User: The target is kinase-associated protein B from Bacillales.

Target sequence: MIQTGTMVTALYKTGKYIGQVVNIKNDKALVEVHAVLKHPDQGDLHQYKQSDVGFFHQRKALAFQEKTWAPLSTVSAYEGEVPLYDHSLQTALTALEDVLKQRGDEWSARSLMCLESLKKEYVSLR

Starting minibinder: SQSPHEEKVLQEYFWVHSKYMDAQEDVQLSDAQKAQKRAEYEAFKRQQRVKMGGNAALFDRFVRYLEAQ

Co-folded model of the target and the binder:
Amino acid sequence: MIQTGTMVTALYKTGKYIGQVVNIKNDKALVEVHAVLKHPDQGDLHQYKQSDVGFFHQRKALAFQEKTWAPLSTVSAYEGEVPLYDHSLQTALTALEDVLKQRGDEWSARSLMCLESLKKEYVSLR
Amino acid sequence: SQSPHEEKVLQEYFWVHSKYMDAQEDVQLSDAQKAQKRAEYEAFKRQQRVKMGGNAALFDRFVRYLEAQ
């Protein structure tokens, strides 16, 4: 049963997180982020091919203790250990980079450039 | 392609726009709180537009694209 205080996994814009439910209202849970399980995917080449804007979007992971609403139907109870946020972010970044390097297409190369830029931002915010 | 500076300005705006849209759908925020966040977003949008310098037209097209989504 998901209730206030429950540790959960939650999805946010292609990222996946471990967090604590800090409020429930209607059919949504407010989840406080404690760790990153999956770093969000970067940009969509199809959005860059729009005639008005040629832009590959960077997507940051949610920050430590950042809160986001998620539909209750999309969160799951989490019973594992909760890693330190910074370690989890680094692990998630490395995992995504490894997948992108193995894929090796044009979208993946552009995504890797975004991740290199984001790493600099993550360091400067600490 | 955009200069590195212009790219950074557009990326910062994209991130803030995403958070603004999340706030407008937040079930806990009052109408007054949503109005305040809109005012902050509009002020930030003006700030980012100034940073684009002579390429404000590109910024305006990007804003129209994101706000139409």
């Amino acid at each position: 049963m998901i209730q206030t205080g429950t540790m959960v996994t939650a999805l946010y814009k292609t990222g996946k997180y471990i967090g604590q439910v800090v409020n429930i209202k209607n059919d949504k849970a407010l989840v406080e982020v404690h760790a990153v399980l999956k770093h969000p995917d970067q940009g969509d080449l199809h959005q860059y091919k729009q005639s008005d804007v040629g832009f590959f979007h960077q997507r940051k992971a949610l920050a430590f203790q950042e809160k986001t609403w998620a539909p209750l139907s999309t969160v799951s109870a989490y019973e594992g250990e909760v890693p330190l946020y910074d370690h989890s972010l680094q692990t998630a970044l490395t995992a995504l980079e490894d997948v992108l390097k193995q894929r090796g297409d044009e979208w993946s190369a552009r995504s890797l450039m975004c991740l290199e830029s984001l790493k600099k931002e993550y360091v400067s915010l600490r | 392609s955009q200069s590195p500076h212009e790219e950074k300005v557009l990326q910062e705006y994209f991130w803030v726009h995403s958070k603004y849209m999340d706030a407008q759908e937040d079930v806990q925020l009052s109408d007054a709180q949503k109005a305040q966040k809109r005012a902050e977003y509009e002020a930030f949008k003006r700030q980012q537009r100034v940073k684009m310098g002579g390429n404000a037209a590109l910024f305006d097209r990007f804003v129209r694209y994101l706000e139409a989504q």

Model: All structures and effects on binding described here are computed by a structure prediction model, with none measured in a laboratory.

User: What happens with methionine in place of the binder's Leu10 and histidine in place of its Asp22? Leu10 rests on target Phe55, while Asp22 lies against target Tyr12 and hydrogen-bonds to it.

Model: The pair is expected to hurt, and the model cannot place this variant reliably. Losing the bond to Tyr12 may matter, but the two effects cannot be separated. The starting sequence remains the working design.

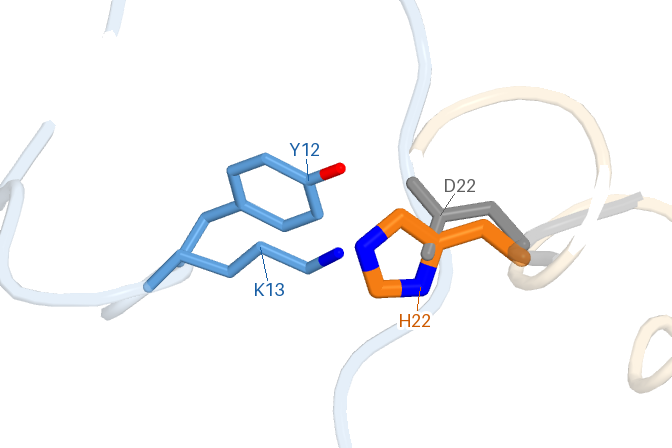
Histidine (orange) in place of Asp22 (gray), overlaid on the earlier pose beside target Tyr12 and Lys13 (blue). Dashes in these pictures mark polar contacts in a single prediction; the discussion ignores those that don't recur across predictions.

User: And proline in place of Val27? This loop residue touches target Lys25 and Trp69, and its backbone hydrogen-bonds to Lys25.

Model: By the model, this variant is more likely to bind, and it becomes the working design. Proline keeps those contacts and reaches target Lys28, which also gains a hydrogen bond with the backbone of binder Glu25. The ring may stiffen the loop in a suitable shape.

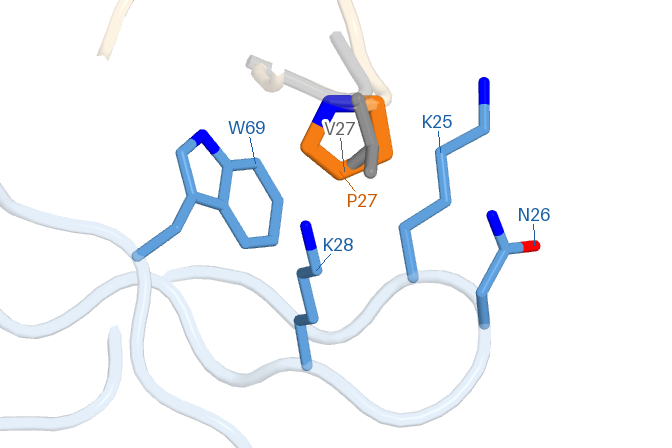
Proline in place of Val27, with target Lys25, Asn26, Lys28 and Trp69.

User: What about asparagine in place of Asp26 with lysine in place of Gln28? Both original residues lean on target Trp69; Asp26 hydrogen-bonds to it, and Gln28 to target Asn23.

Model: This is expected to hurt badly, so it is dropped. No dependable complex emerges. A more positive loop may be repelled by target Lys25 and Lys28, though neither mutation can be blamed individually.

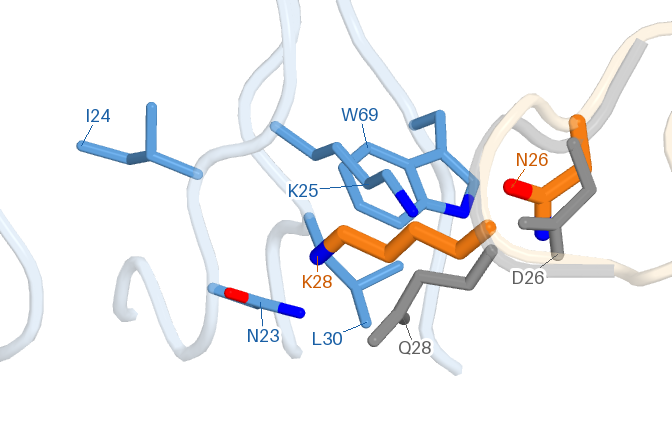
Asparagine and lysine in place of Asp26 and Gln28, overlaid on the earlier pose near target Asn23, Lys25 and Trp69.

User: In the third helix, how about proline in place of Leu58 and glutamate in place of Tyr65? Leu58 has no consistent partner, and Tyr65 grazes target His46 and Gln47.

Model: The model finds binding far less likely and settles on no clear arrangement, so the working design stands. Proline could break the helix, glutamate could repel nearby target aspartates, or both.

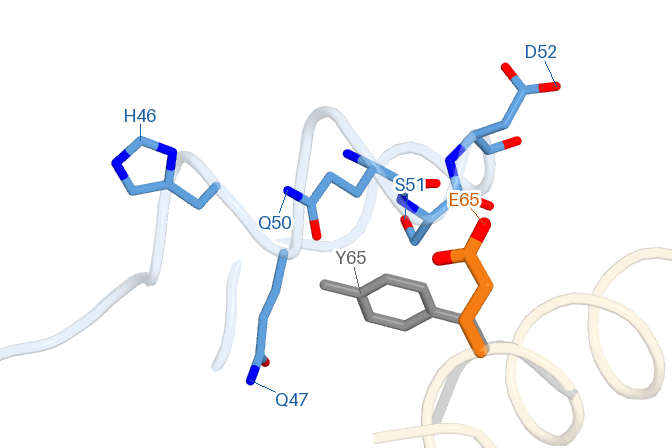
Glutamate in place of Tyr65, overlaid on the earlier pose near target His46, Gln47 and Asp52.

User: What if arginine goes in place of that lightly engaged Tyr65?

Model: Little change is expected, and tyrosine stays. Arginine forms a salt bridge with target Asp44 and a hydrogen bond to target Gln47, but binder Phe14 loses contact with target Arg59, perhaps offsetting the gain.

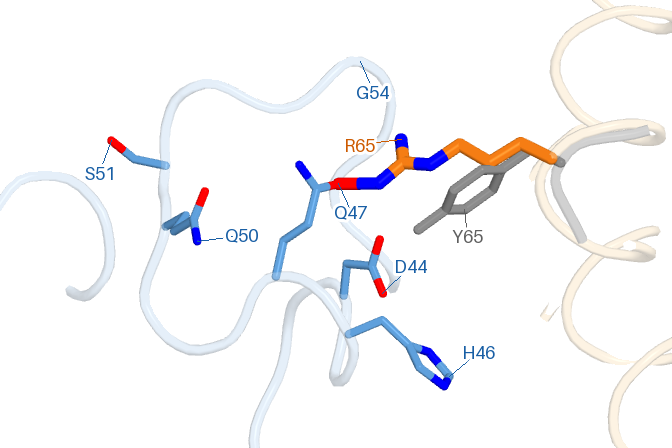
Arginine in place of Tyr65, with target Asp44, His46 and Gln47.

User: How does glutamate fare in place of Gln28, which bonds to target Asn23 and rests on Trp69?

Model: It is expected to help and is carried forward. Both contacts persist, and binder Pro27 now also meets target Asn26. The negative charge probably suits this lysine-bearing patch, although Glu28 forms no salt bridge.

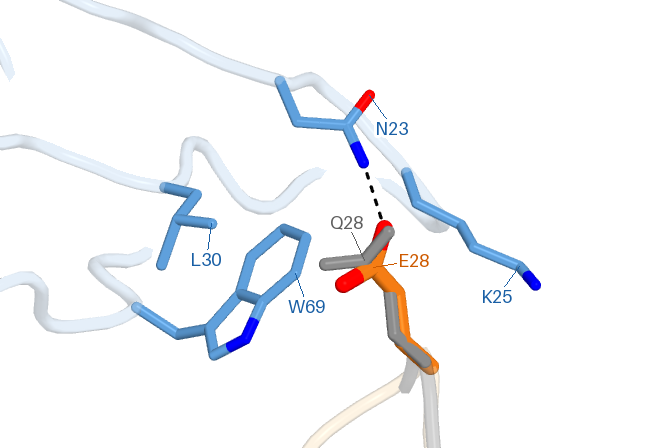
Glutamate in place of Gln28, with target Asn23, Lys25 and Trp69.

User: And leucine in place of Asp22, the hydrogen-bond partner of target Tyr12?

Model: This variant is much less likely to bind, by the model, and is set aside. It has no convincing placement on the target. Leucine is roughly aspartate's shape but nonpolar, which suggests that the carboxylate and its hydrogen bond matter.

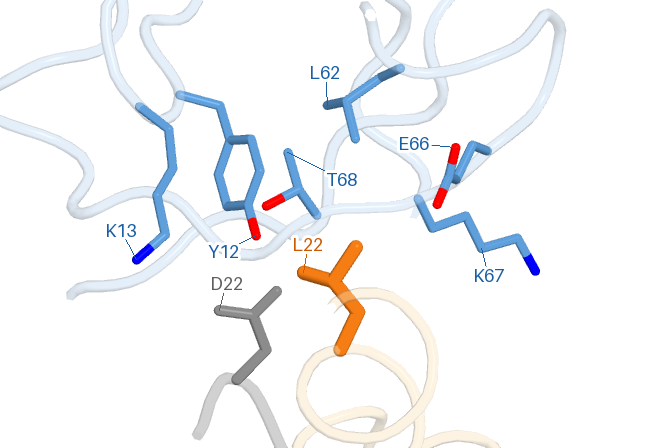
Leucine in place of Asp22, with target Tyr12, Lys13 and Glu66.

User: Binder Arg61, in the third helix, just brushes target Asp52 and Val53. What does tyrosine do in its place?

Model: It is expected to hurt, so arginine stays. Tyrosine finds no lasting contact, even though binder Glu7 and Phe14 now touch target Phe55. A loose attraction between arginine and Asp52 may be what is lost.

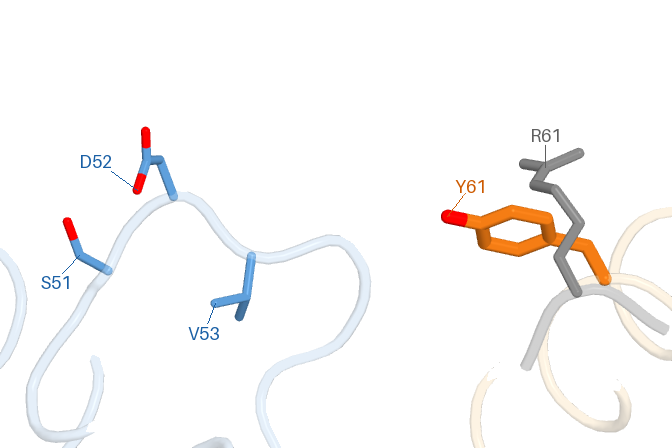
Tyrosine in place of Arg61, with target Ser51, Asp52 and Val53.

User: And asparagine in place of the same Arg61?

Model: Predicted binding is again less likely, leaving the working design unchanged. Asparagine has no steady partner either, while binder Gln11 picks up target His57. Two different neutral replacements both falling short fits a role for the positive charge.

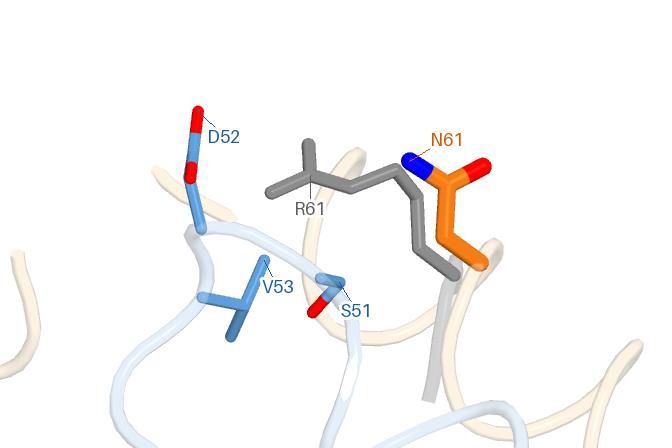
Asparagine in place of Arg61, with target Ser51, Asp52 and Val53.

User: In the first helix, what about aspartate in place of Trp15, which lies against target Lys60?

Model: That is expected to help, and it joins the working design. Aspartate only skims target Gln58, but elsewhere binder Glu7 meets target Phe55, binder Ser18 hydrogen-bonds to target Lys13, and binder Glu25 forms a salt bridge with target Lys28. Removing the bulky ring may let the helix settle better.

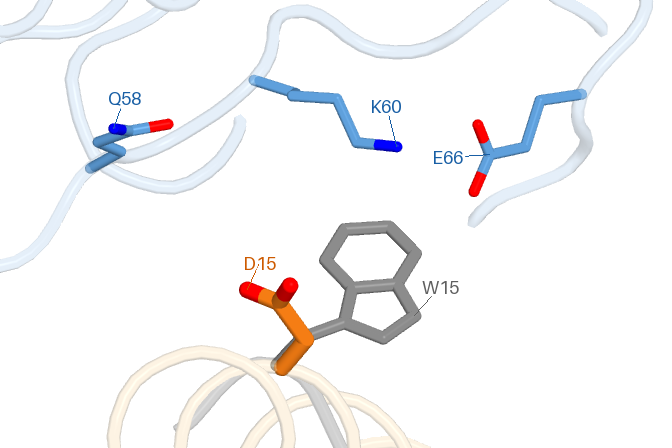
Aspartate in place of Trp15, with target Gln58, Lys60 and Glu66.

User: What follows from histidine in place of Glu28, now bonded to target Asn23 and touching Trp69?

Model: The model makes binding less likely, so glutamate is retained. Histidine sits against target Lys25 and Trp69 but gives up the Asn23 bond and the negative charge, either of which could explain the decline.

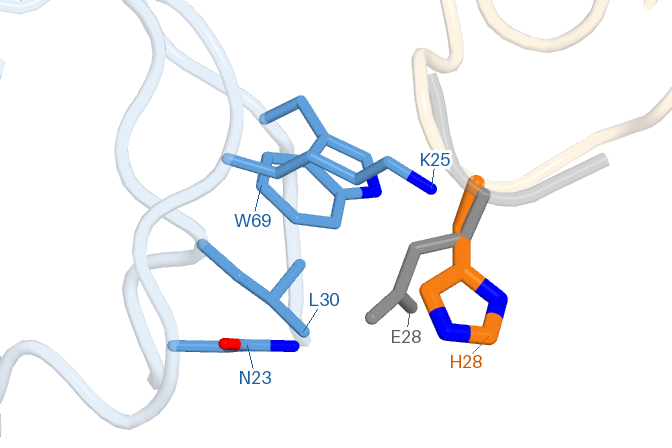
Histidine in place of Glu28, with target Asn23, Lys25 and Trp69.

User: And tyrosine in place of Phe14, which contacts target His57 from the first helix?

Model: No real difference is predicted, and phenylalanine stays. Tyrosine keeps that contact and hydrogen-bonds to target Arg59, a bond that may only repay the cost of taking its hydroxyl out of water.

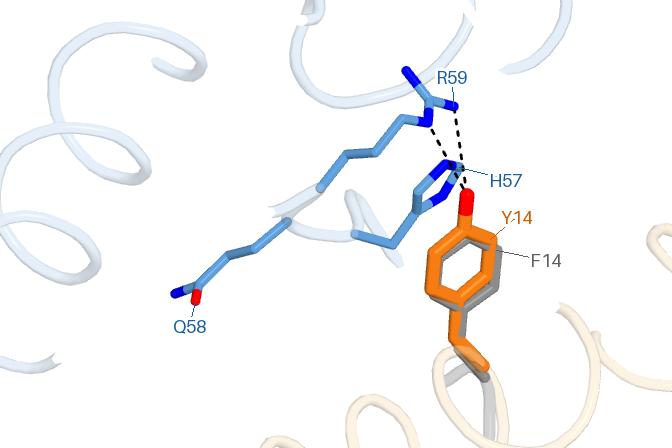
Tyrosine in place of Phe14, with target His57, Gln58 and Arg59.

User: Binder Tyr65 now hydrogen-bonds to target Asp44 and lies against it and Gln50. How does arginine do in its place in this setting?

Model: The expected effect is again neutral, so it is not adopted. Arginine makes a salt bridge with Asp44, and binder Gln69 hydrogen-bonds to the same residue. These contacts seem to be an even trade for tyrosine's.

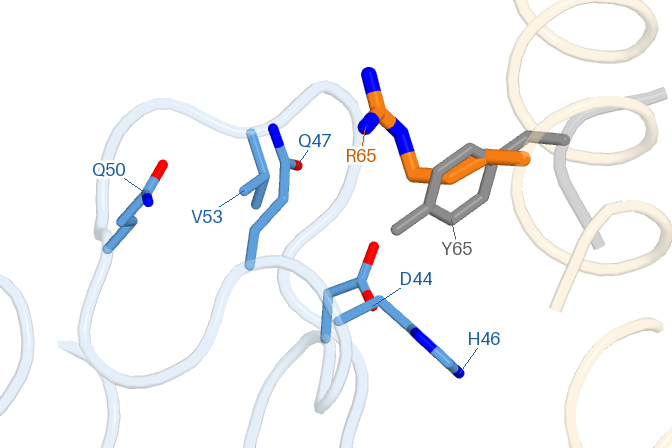
Arginine in place of Tyr65, with target Asp44, Gln47 and Gln50.

User: What about tyrosine in place of Leu10 with asparagine in place of Phe14? The originals touch target Phe55 and His57, respectively.

Model: Together they are expected to hurt, and neither is kept. Tyr10 still meets Phe55, and Asn14 touches both Phe55 and His57, so the contacts do not explain the result.

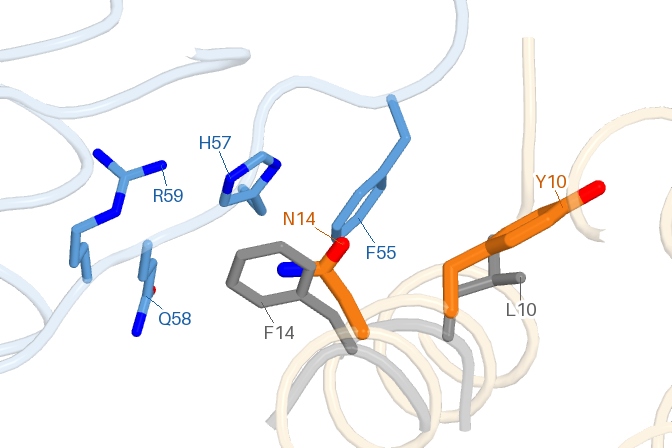
Tyrosine and asparagine in place of Leu10 and Phe14, with target Phe55 and His57.

User: Suppose glutamate goes in place of Ser18 and threonine in place of Tyr65. Ser18 hydrogen-bonds to target Lys13, and Tyr65 engages target Asp44 and Gln50.

Model: This variant is more likely to bind, by the model, and both mutations enter the working design. Glu18 forms salt bridges with target Lys13 and Arg59, while Thr65 only grazes target Asp44 and Gln47. Binder Phe14 regains Arg59, and binder Gln69 bonds to Asp44. The salt bridges are a plausible cause, but neither mutation is assessed alone.

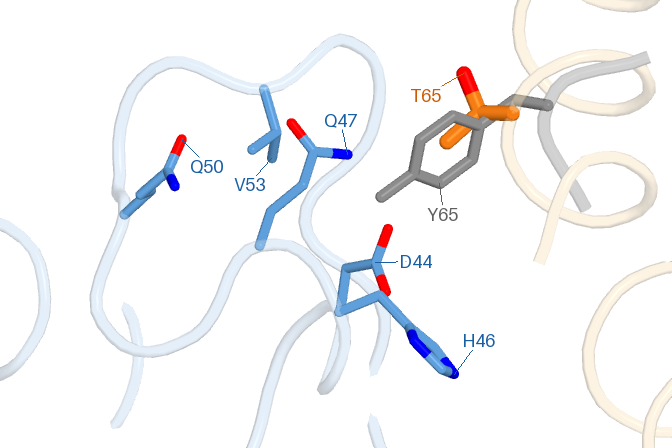
Threonine in place of Tyr65, with target Asp44, Gln47 and Gln50.

User: How about tyrosine in place of Phe14 plus methionine in place of Phe62? Phe14 rests on target His57 and Arg59, and Phe62, in the third helix, on target Phe55.

Model: Predicted binding is about as likely as before, so both phenylalanines remain. Tyr14 touches target Phe55 and His57, and Met62 touches target Gly54 and Phe55. Binder Gln11 and Asp15 gain hydrogen bonds to His57, but binder Gln2 loses Gly54 and binder Glu7 loses Phe55. The gains and losses may cancel.

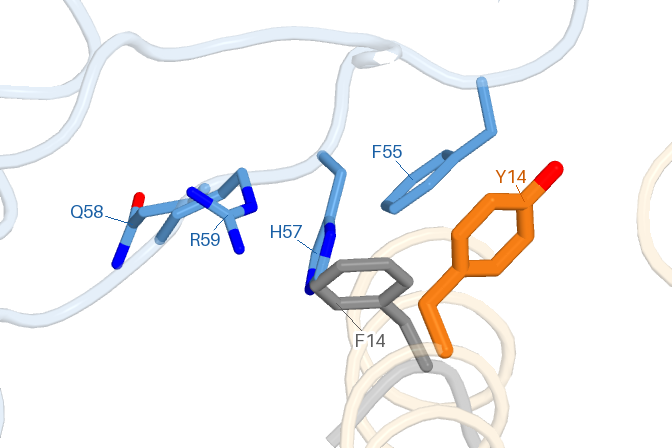
Tyrosine in place of Phe14, with target Phe55, His57 and Arg59.

User: And leucine in place of Gln2, a loop residue that hydrogen-bonds to the backbone of target Gly54?

Model: It is expected to hurt, and glutamine stays. Leucine lies against target Phe55, and binder Leu58 and Phe62 reach target Val53, but this nonpolar contact apparently fails to make up for the hydrogen bond.

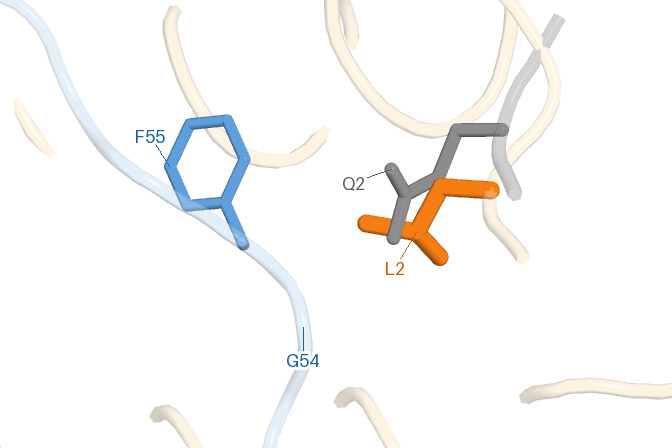
Leucine in place of Gln2, with target Gly54 and Phe55.

User: Which variant comes out best overall?

Model: The working design with Asp15, Glu18, Pro27, Glu28 and Thr65. By the model, it is far more likely to bind than the starting sequence, and its interface is predicted with confidence.

Its sequence: SQSPHEEKVLQEYFDVHEKYMDAQEDPELSDAQKAQKRAEYEAFKRQQRVKMGGNAALFDRFVRTLEAQ

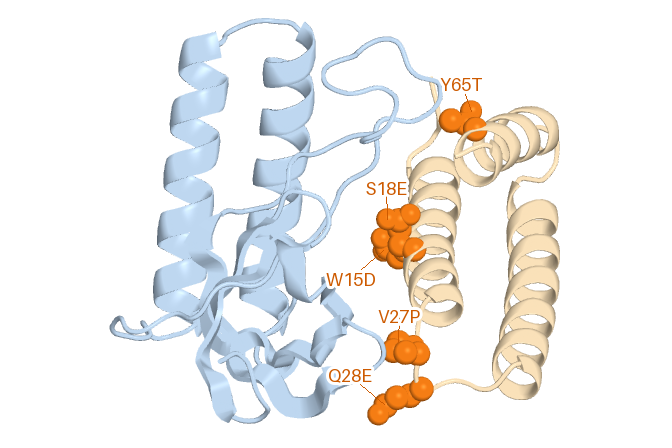
The final complex, with the target pale blue, the binder pale orange and side chains that differ from the start as orange spheres.

User: What does this target want from a binder?

Model: The predictions favor acidic side chains facing the target's basic ones: binder Glu18 by target Lys13 and Arg59, and binder Glu25 by target Lys28. They favor keeping binder Asp22 bonded to target Tyr12, and a binder loop of Asp26, Pro27 and Glu28 over target Trp69.

Binder Leu10, Phe14 and Phe62 supply nonpolar cover for target Phe55 and His57. Around them, binder Gln2 and Gln11 hydrogen-bond to the target's backbone. Positive charge appears useful at binder Lys19, paired with target Glu66, and at binder Arg61, near target Asp52. Binder position 15 does better with small, acidic aspartate than with tryptophan, while position 14 tolerates tyrosine and position 65 tolerates arginine.

The predictions argue against leucine at binder positions 2 or 22, histidine at 28 and neutral replacements for Arg61. On the less certain evidence of paired mutations, they also discourage a more positive loop near target Trp69, and proline at binder position 58 combined with glutamate at 65.